# Tuning an antibody Fv against a Vibrio fimbrial protein

The target is a fimbrial protein from Vibrio, possibly a single domain of it. The antibody's site consists mostly of loops and strands, and is rich in acidic and amide side chains.

Target sequence: INMKKILFLVGVSSCLLTGQALATSGNATLSSSGNLVASSCDFELQDTTGSPLSSVSLPDISESNVFKLTNNGLATDEFGSPFQLAFSNCENTESIRMTYSEDAQTGTAEGINLVLVDASVKQDPSSIPNLFISGASTGVKQFSINYERNVENNEDVVIGSAAKVFNFVVTYL

Starting Fv: VH: EVKLVESGGDLVKPGGSLKLSCAASGFTFSNYYMSWVRQTPDKRLEWVATIGKSSSTTYYPDSVKGRFTISRDNAKNTLYLQIDSLKSEDTAIYFCARNVGRSYFLYWGQGTSVTVSS VL: DIVMTQSPATLSVTPGDRVSLSCRASQTIGTQLHWYQQKSHESPRLLIKFATRLVSGIPSRFSGSGSGSDFTLSINSVEPEDVGVYYCQNRHGATYTFGGGTKLEIK

Predicted complex (target, then binder):
């Protein structure tokens, strides 16, 4: 009986261990660097409470919620994970500019991408020369990471893990 | 109908440069990852570049990194491959391919031939 | 990087034969394995995606099996138009890798 109960629990864990995830999980690593040549400006990536962070974990998105998305569609904001850039001491800086790039997505999920979002608008580093520009001496700019569907057919969706590194470069002018 | 048409293949000398083009039609070009895959004379297939929906999201194998540059013009529905410092081992048929997500290549062009010889 | 090894290099068969083509990955890749057919003077054509899923429009005599590191493409009754080279392909991270190919020819 105890062996059957253990096998039952292992059986439930085995369903989880067979890689049959019920949802896609997302994790984003946030890396940043500054070009120090032109300014003494300070900056930091933070969670929405102001604490420093280097990664966000997204809420899981179920297969059924992925199926509701169109190709190139963003998941609703409830599946996103917000973060912010805080900057200060930029008094001698004409402006702050931020750009970003993405490393290759890893993990077992297919048909879903992790993407950077500003105010519910998916960002594309090639379409905008600067993700963010500010002339203020201090401030905060909020972004989020969310899921984007990147396949037309549901049969090309594979539930699993997704991970991506987002690399931010802050330039002081 | 999805259609991919490569052009720009030529006979070139080692050390030279060449720019390949792929004209796309029959789909919303900007919604798709695009790739270049080459086939060498021994019939081996070798992936050489992928570009995401964003032009700054590009990927290359180490064998061509620094010499090959993939780019796209979404307004013109055109994919490009700039090949610099050409080597004899770059001799191949170069195919333009449309990715499905990032997994596999469903649509291929007919290819354009590049020959590098002195 | 993942190395994809295909065997045999050449397979000579009689129409109607059942054949199996092998593709082995140098490490486990789950089901991130796709099969292509290339006929003479043509571009590659996708047959099987995600190891086992037949692509729409591909004859049902083609099937795929395997997961992890060992994969098989099967043709349950070879037809003369099946002559060509068959490639497996993996995507791992940002890298796409093809096997060396198996040439299928009719005796």
């Amino acid at each position: 009986i105890n062996m059957k109960k253990i096998l039952f629990l292992v059986g439930v864990s085995s369903c989880l261990l067979t890689g049959q995830a019920l949802a896609t999980s997302g994790n984003a690593t946030l890396s940043s660097s500054g070009n120090l040549v032109a300014s003494s400006c300070d900056f930091e990536l933070q969670d929405t409470t102001g604490s420093p962070l280097s990664s966000v974990s997204l809420p899981d998105i179920s297969e059924s919620n992925v199926f509701k998305l169109t190709n190139n569609g963003l998941a609703t904001d409830e599946f996103g994970s917000p973060f912010q850039l805080a900057f200060s001491n930029c008094e001698n800086t004409e402006s702050i500019r931020m750009t970003y790039s993405e490393d290759a997505q890893t993990g077992t999920a297919e048909g879903i991408n992790l993407v950077l979002v500003d105010a519910s608008v998916k960002q594309d580093p090639s379409s905008i020369p600067n993700l963010f520009i500010s002339g203020a001496s201090t401030g905060v700019k909020q972004f989020s990471i969310n899921y984007e569907r990147n396949v037309e057919n549901n049969e090309d969706v594979v539930i699993g893990s997704a991970a991506k590194v987002f690399n931010f470069v802050v330039t002081y002018l | 109908e999805v259609k991919l048409v490569e052009s720009g293949g030529d006979l070139v000398k080692p050390g030279g440069s060449l720019k390949l083009s792929c004209a796309a039609s029959g789909f919303t070009f900007s919604n798709y990852y695009m790739s270049w895959v080459r086939q060498t004379p021994d019939k081996r297939l070798e992936w050489v570049a992928t570009i995401g929906k964003s032009s700054s999201t590009t990927y290359y194998p180490d064998s061509v990194k620094g010499r090959f540059t993939i780019s796209r013009d979404n307004a013109k529905n055109t994919l490009y491959l700039q090949i610099d410092s050409l080597k004899s081992e770059d001799t191949a048929i170069y195919f333009c391919a449309r990715n499905v997500g990032r997994s596999y290549f469903l649509y291929w062009g007919q290819g354009t031939s590049v020959t590098v010889s002195s | 990087d993942i190395v994809m090894t295909q065997s045999p290099a050449t397979l000579s068969v009689t129409p109607g034969d059942r054949v199996s083509l092998s593709c082995r990955a140098s490490q486990t890749i789950g089901t991130q394995l796709h099969w292509y057919q290339q006929k003479s003077h043509e571009s590659p054509r996708l047959l099987i995606k995600f190891a086992t899923r037949l692509v729409s429009g591909i004859p049902s005599r083609f099937s795929g099996s395997g997961s992890g590191s060992d994969f098989t493409l099967s043709i349950n009754s070879v037809e003369p138009e099946d002559v060509g080279v068959y490639y497996c392909q993996n995507r791992h991270g940002a890298t796409y890798t093809f096997g060396g190919g198996t040439k299928l020819e009719i005796k």

All structures and binding effects described here are computed, not measured. Binder residues are labelled VH or VL, and unlabelled residues belong to the target. Numbering is sequential along each chain. The parent sequence is the best design so far.

## Lysine in place of VH Tyr33, tyrosine in place of VH Arg102

VH Tyr33 hydrogen-bonds to Asn113, while VH Arg102 lies against Gln105 and bonds to its backbone. For this pair, the predicted binding verdict is strongly unfavorable. No reliable binding geometry emerges, and the two effects cannot be separated. Neither substitution is kept.

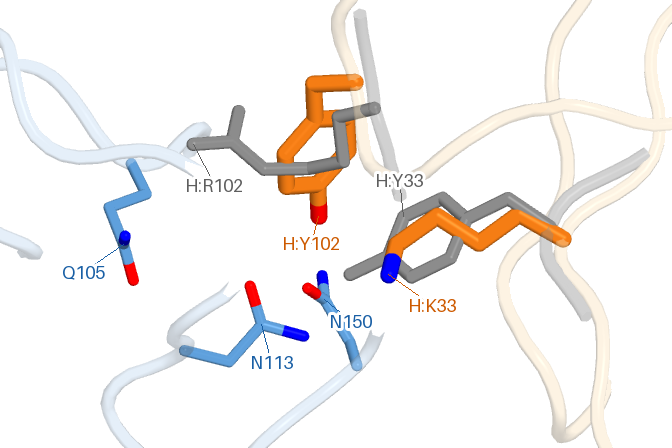
VH Lys33 and VH Tyr102 are overlaid on the parent pose near Gln105, Asn113 and Asn150, with old side chains gray, new ones orange and target residues blue. Throughout, dashed lines are the polar contacts of just the one model drawn; the text follows the consensus of the predictions, so the two can differ.

## Arginine in place of both VH Ser54 and VH Tyr59

In CDR-H2, VH Ser54 hydrogen-bonds to Asp124 and touches Pro125, while VH Tyr59 rests on Ala104. In this variant, the modelled interaction is greatly weakened. The Fv cannot be placed with confidence, so the cause is unclear, and the parent sequence stands.

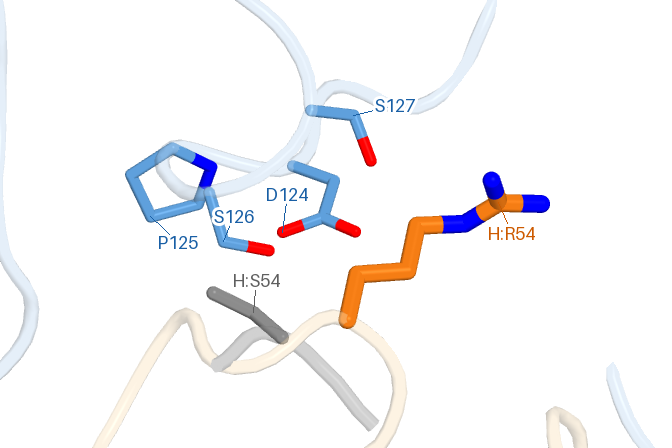
VH Arg54 is overlaid on the parent pose beside Asp124 and Pro125.

## Threonine in place of VH Ser55, leucine in place of VH Arg102

VH Ser55 grazes Asp124 and Ser126, and VH Arg102 holds Gln105. Incorporating these substitutions is predicted to leave affinity about the same. VH Thr55 skims Ser126, and VH Leu102 finds no lasting partner. Elsewhere, VH Lys53 loses its salt bridge to Glu148 but escapes the like charge of Lys122. The arginine appears dispensable, but the variant is not adopted.

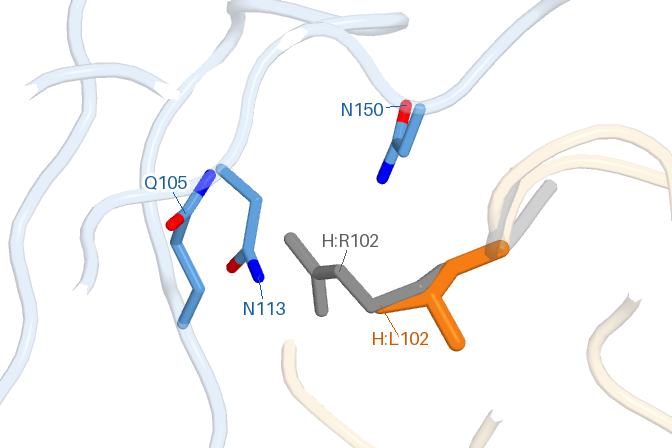
VH Leu102 is shown with Gln105, Asn113 and Asn150.

## Tyrosine in place of VH Arg102, lysine in place of VL Arg53

These arginines hydrogen-bond to the target backbone at Gln105 and Glu155, respectively. Relative to the parent sequence, predicted affinity is higher. VH Tyr102 lies against Gln105 and Asn113 and hydrogen-bonds to the latter, while VL Lys53 preserves the Glu155 bond. VL Gln32 also gains a bond to the Thr108 backbone.

A hydroxyl-bearing ring plausibly suits this amide patch, although either substitution may contribute. The result also implicates VH Lys33 in the first variant's loss. Both new residues enter the parent sequence.

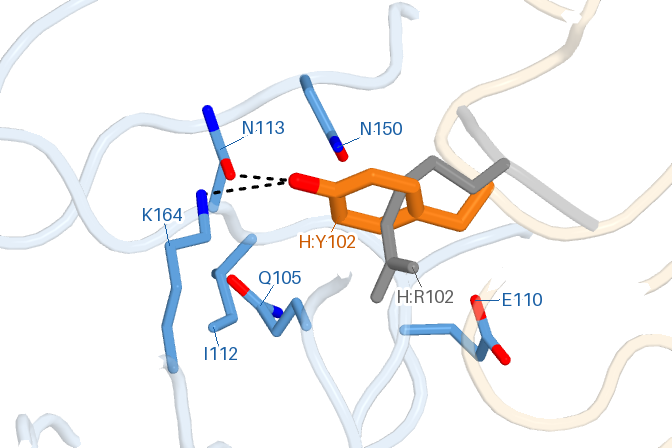
VH Tyr102 is shown among Gln105, Ile112 and Asn113.

## Aspartate in place of VL Gly93

This CDR-L3 glycine only brushes Ala104, Gln105 and Thr106. With aspartate in the binder, computed affinity rises. VL Asp93 hardly reaches Thr106, and VL Arg91 loses its salt bridge to Glu110, so the contacts do not explain the gain. The substitution is carried forward.

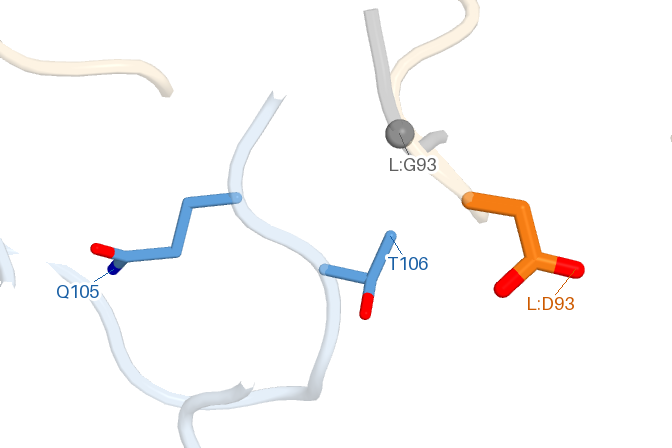
VL Asp93 is shown near Gln105 and Thr106.

## Phenylalanine in place of VH Tyr32

In CDR-H1, VH Tyr32 leans on Glu152 and hydrogen-bonds to it. The predicted verdict on this substitution is neutral. Phenylalanine keeps the packing without the bond, suggesting that the hydroxyl adds little. The parent sequence retains tyrosine.

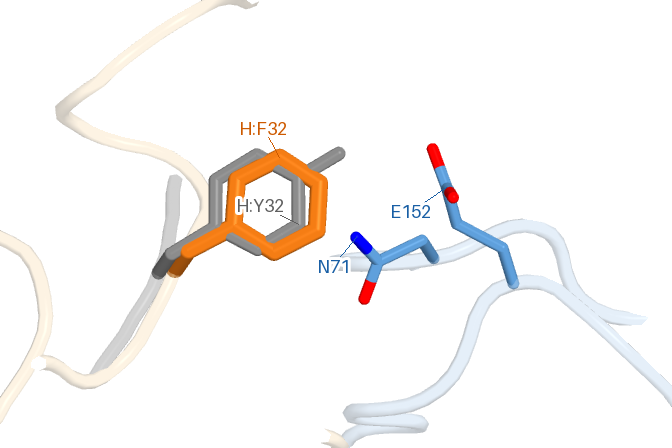
VH Phe32 is shown with Asn71 and Glu152.

## Threonine in place of VH Gly101, tyrosine in place of VL Phe50

VH Gly101 lightly contacts Asn150 and Val151, while VL Phe50 covers Glu110, Asp156 and Val158. In this variant, the computed interaction is much weaker. No dependable pose is found. Both substitutions add bulk, so crowding is one possible cause, and both are dropped.

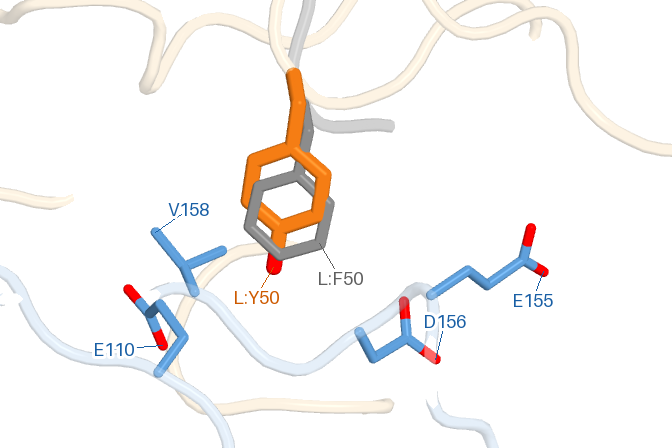
VL Tyr50 is shown with Glu110, Asp156 and Val158.

## Leucine in place of VH Tyr59, methionine in place of VH Val100

VH Tyr59 meets Ala104, and VH Val100 sits against Asp156. Incorporating this pair is expected to reduce affinity sharply. The modelled complex is too uncertain to interpret, though either change in shape might disturb packing. The parent sequence is unchanged.

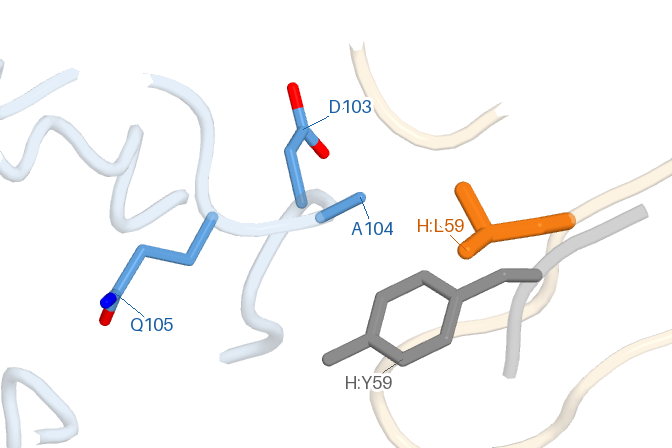
VH Leu59 is shown beside Asp103, Ala104 and Gln105.

## Alanine in place of VH Tyr33, serine in place of VL Arg91

VH Tyr33 now hydrogen-bonds to Asn113 and Asn150, and VL Arg91 to the Gln105 backbone. Against the parent sequence, predicted affinity is far lower. No convincing pose remains, perhaps because the short replacements cannot reach these partners. Neither is kept.

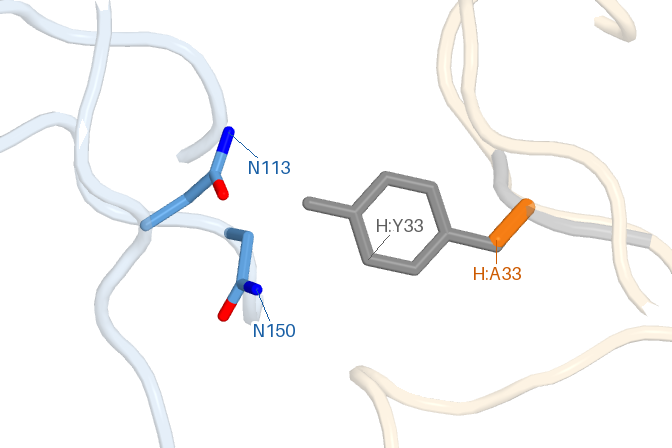
VH Ala33 is overlaid on the parent pose near Asn113 and Asn150.

## Glycine in place of VH Ser55, glutamate in place of VL Lys53

VH Ser55 grazes Ser126, and VL Lys53 bonds to the Glu155 backbone. When both are replaced, modelled affinity falls steeply. The new contacts are uncertain, but glutamate cannot donate that hydrogen bond and may be repelled by Glu155. Glycine could also loosen CDR-H2. The variant is discarded.

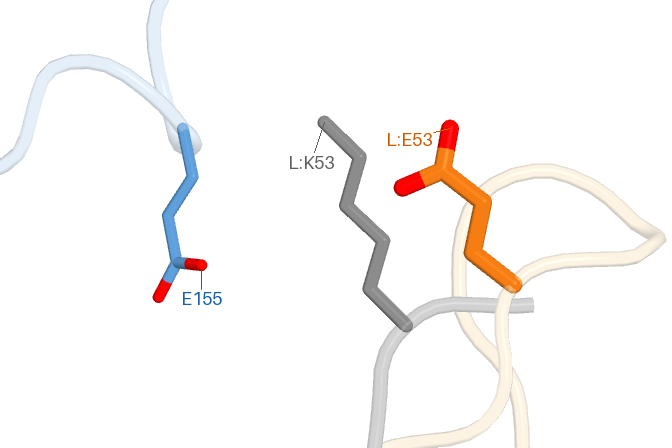
VL Glu53 is shown with Glu155.

## Glutamate in place of both VH Lys53 and VL Asp93

VH Lys53 hydrogen-bonds to Asn72 and forms a salt bridge with Glu148, whereas VL Asp93 scarcely meets Thr106. Here the computed verdict is strongly unfavorable. There is no trustworthy pose, but reversing the charge beside Glu148 seems a likelier cause than lengthening a peripheral acid. The parent sequence stands.

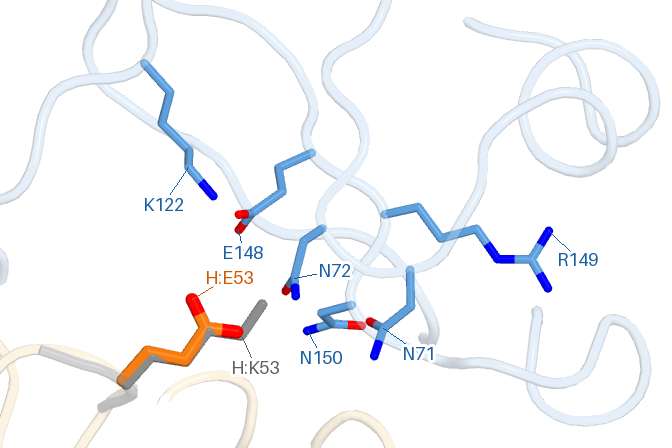
VH Glu53 is overlaid on the parent pose near Asn72, Lys122 and Glu148.

## Phenylalanine in place of VH Ser55

VH Ser55 makes only glancing contact with Ser126. In the phenylalanine variant, the predicted interaction is preserved. The ring settles against Ser126 without evident benefit, as might be expected at a roomy interface edge. Serine stays.

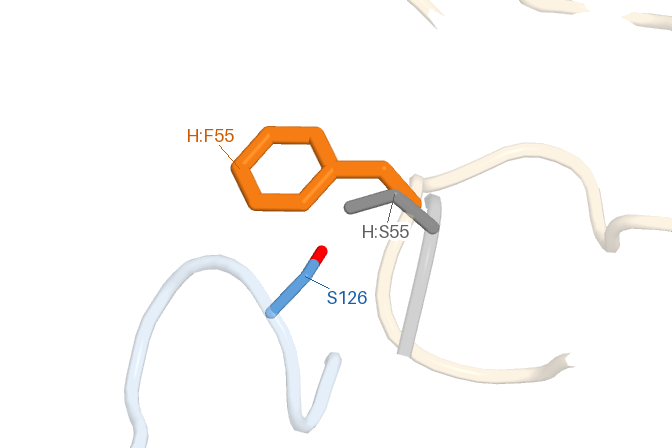
VH Phe55 is shown beside Ser126.

## Tyrosine in place of VH Ser54, histidine in place of VL Gln32

VH Ser54 hydrogen-bonds to Asp124, while VL Gln32 bonds to the Thr108 backbone and touches Glu110. Incorporating both substitutions is predicted to boost affinity. VH Tyr54 exchanges the hydrogen bond for packing against Asp124 and Pro125. VL His32 keeps the backbone bond and now rests on Val158.

Aromatic rings often pack well against proline and valine, which may explain the gain, though neither substitution is tested alone. Both join the parent sequence.

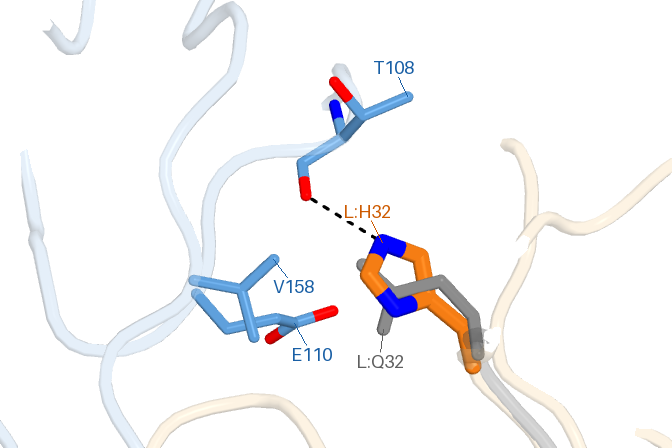
VL His32 is shown with Thr108, Glu110 and Val158.

## Phenylalanine in place of VH Tyr54, aspartate in place of VL Lys49

VH Tyr54 covers Asp124 and Pro125, and the framework residue VL Lys49 forms salt bridges with Glu155 and Asp156. Expected affinity is far lower than that of the parent sequence. The pose is unresolved. Repulsion from the acidic pair is the likelier cause, although the missing hydroxyl may matter too. Neither substitution is retained.

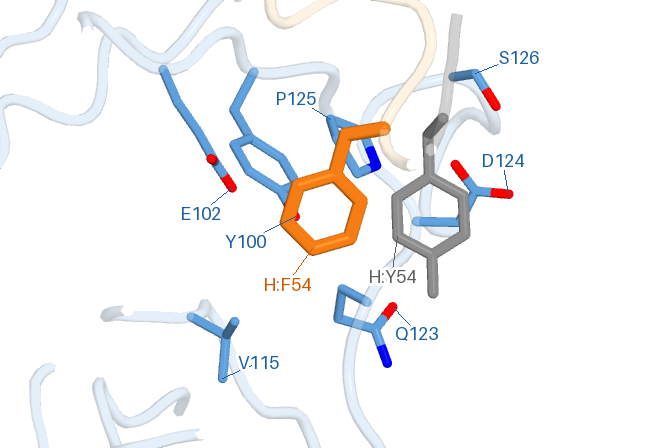
VH Phe54 is overlaid on the parent pose near Asp124 and Pro125.

## Tyrosine in place of VH Ser103

In CDR-H3, VH Ser103 hydrogen-bonds to Glu110. With tyrosine here, predicted affinity falls sharply. No reliable complex results, suggesting that the ring cannot fit where the small serine does. Serine is retained.

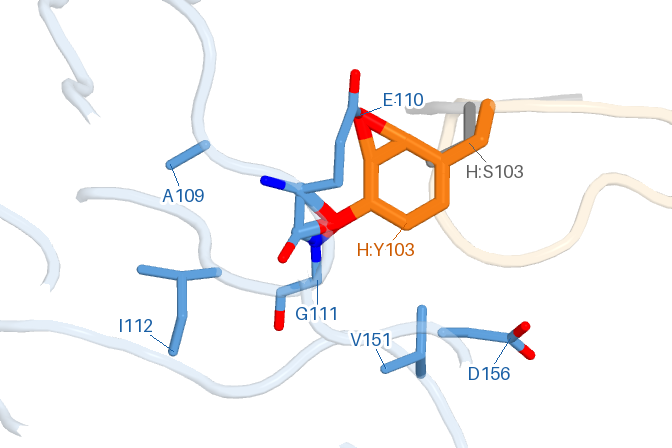
VH Tyr103 is shown among Glu110, Ile112, Val151 and Asp156.

## The resulting design and what the target favors

The best design carries VH Tyr54, VH Tyr102, VL His32, VL Lys53 and VL Asp93, and is predicted to bind far better than the starting Fv.

Final Fv: VH: EVKLVESGGDLVKPGGSLKLSCAASGFTFSNYYMSWVRQTPDKRLEWVATIGKYSSTTYYPDSVKGRFTISRDNAKNTLYLQIDSLKSEDTAIYFCARNVGYSYFLYWGQGTSVTVSS VL: DIVMTQSPATLSVTPGDRVSLSCRASQTIGTHLHWYQQKSHESPRLLIKFATKLVSGIPSRFSGSGSGSDFTLSINSVEPEDVGVYYCQNRHDATYTFGGGTKLEIK

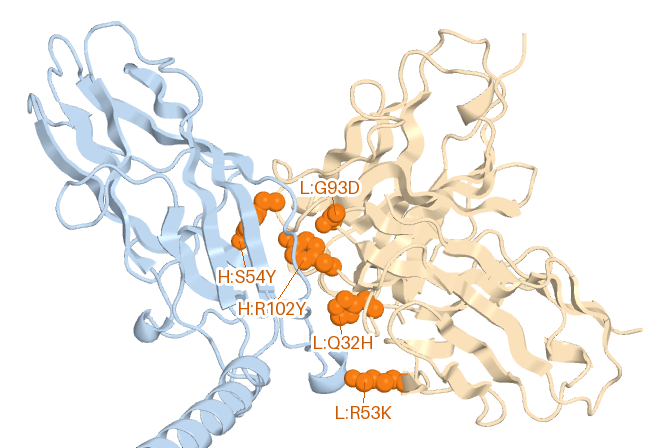
The final complex shows the target in pale blue, the binder in pale orange and the substituted side chains as orange spheres.

The predictions favor tyrosines at VH 33 and VH 102, where they combine packing and hydrogen bonding across Gln105, Asn113 and Asn150. They also favor lysines at VH 53 and VL 49, facing Glu148 and the Glu155–Asp156 pair, and a small hydrogen-bond donor at VH 103. Rings at VH 54 and VL 32 help when introduced together, and aspartate at VL 93 helps for reasons that remain unclear. VH 55 tolerates bulk, and VH 32 can spare its hydroxyl.

The clearest thing to avoid is a large ring at VH 103. Paired substitutions also argue, less directly, against acids at VH 53, VL 49 or VL 53, against shortening VH Tyr33 or VL Arg91, and against reshaping VH Tyr59, VH Val100, VH Gly101 or VL Phe50.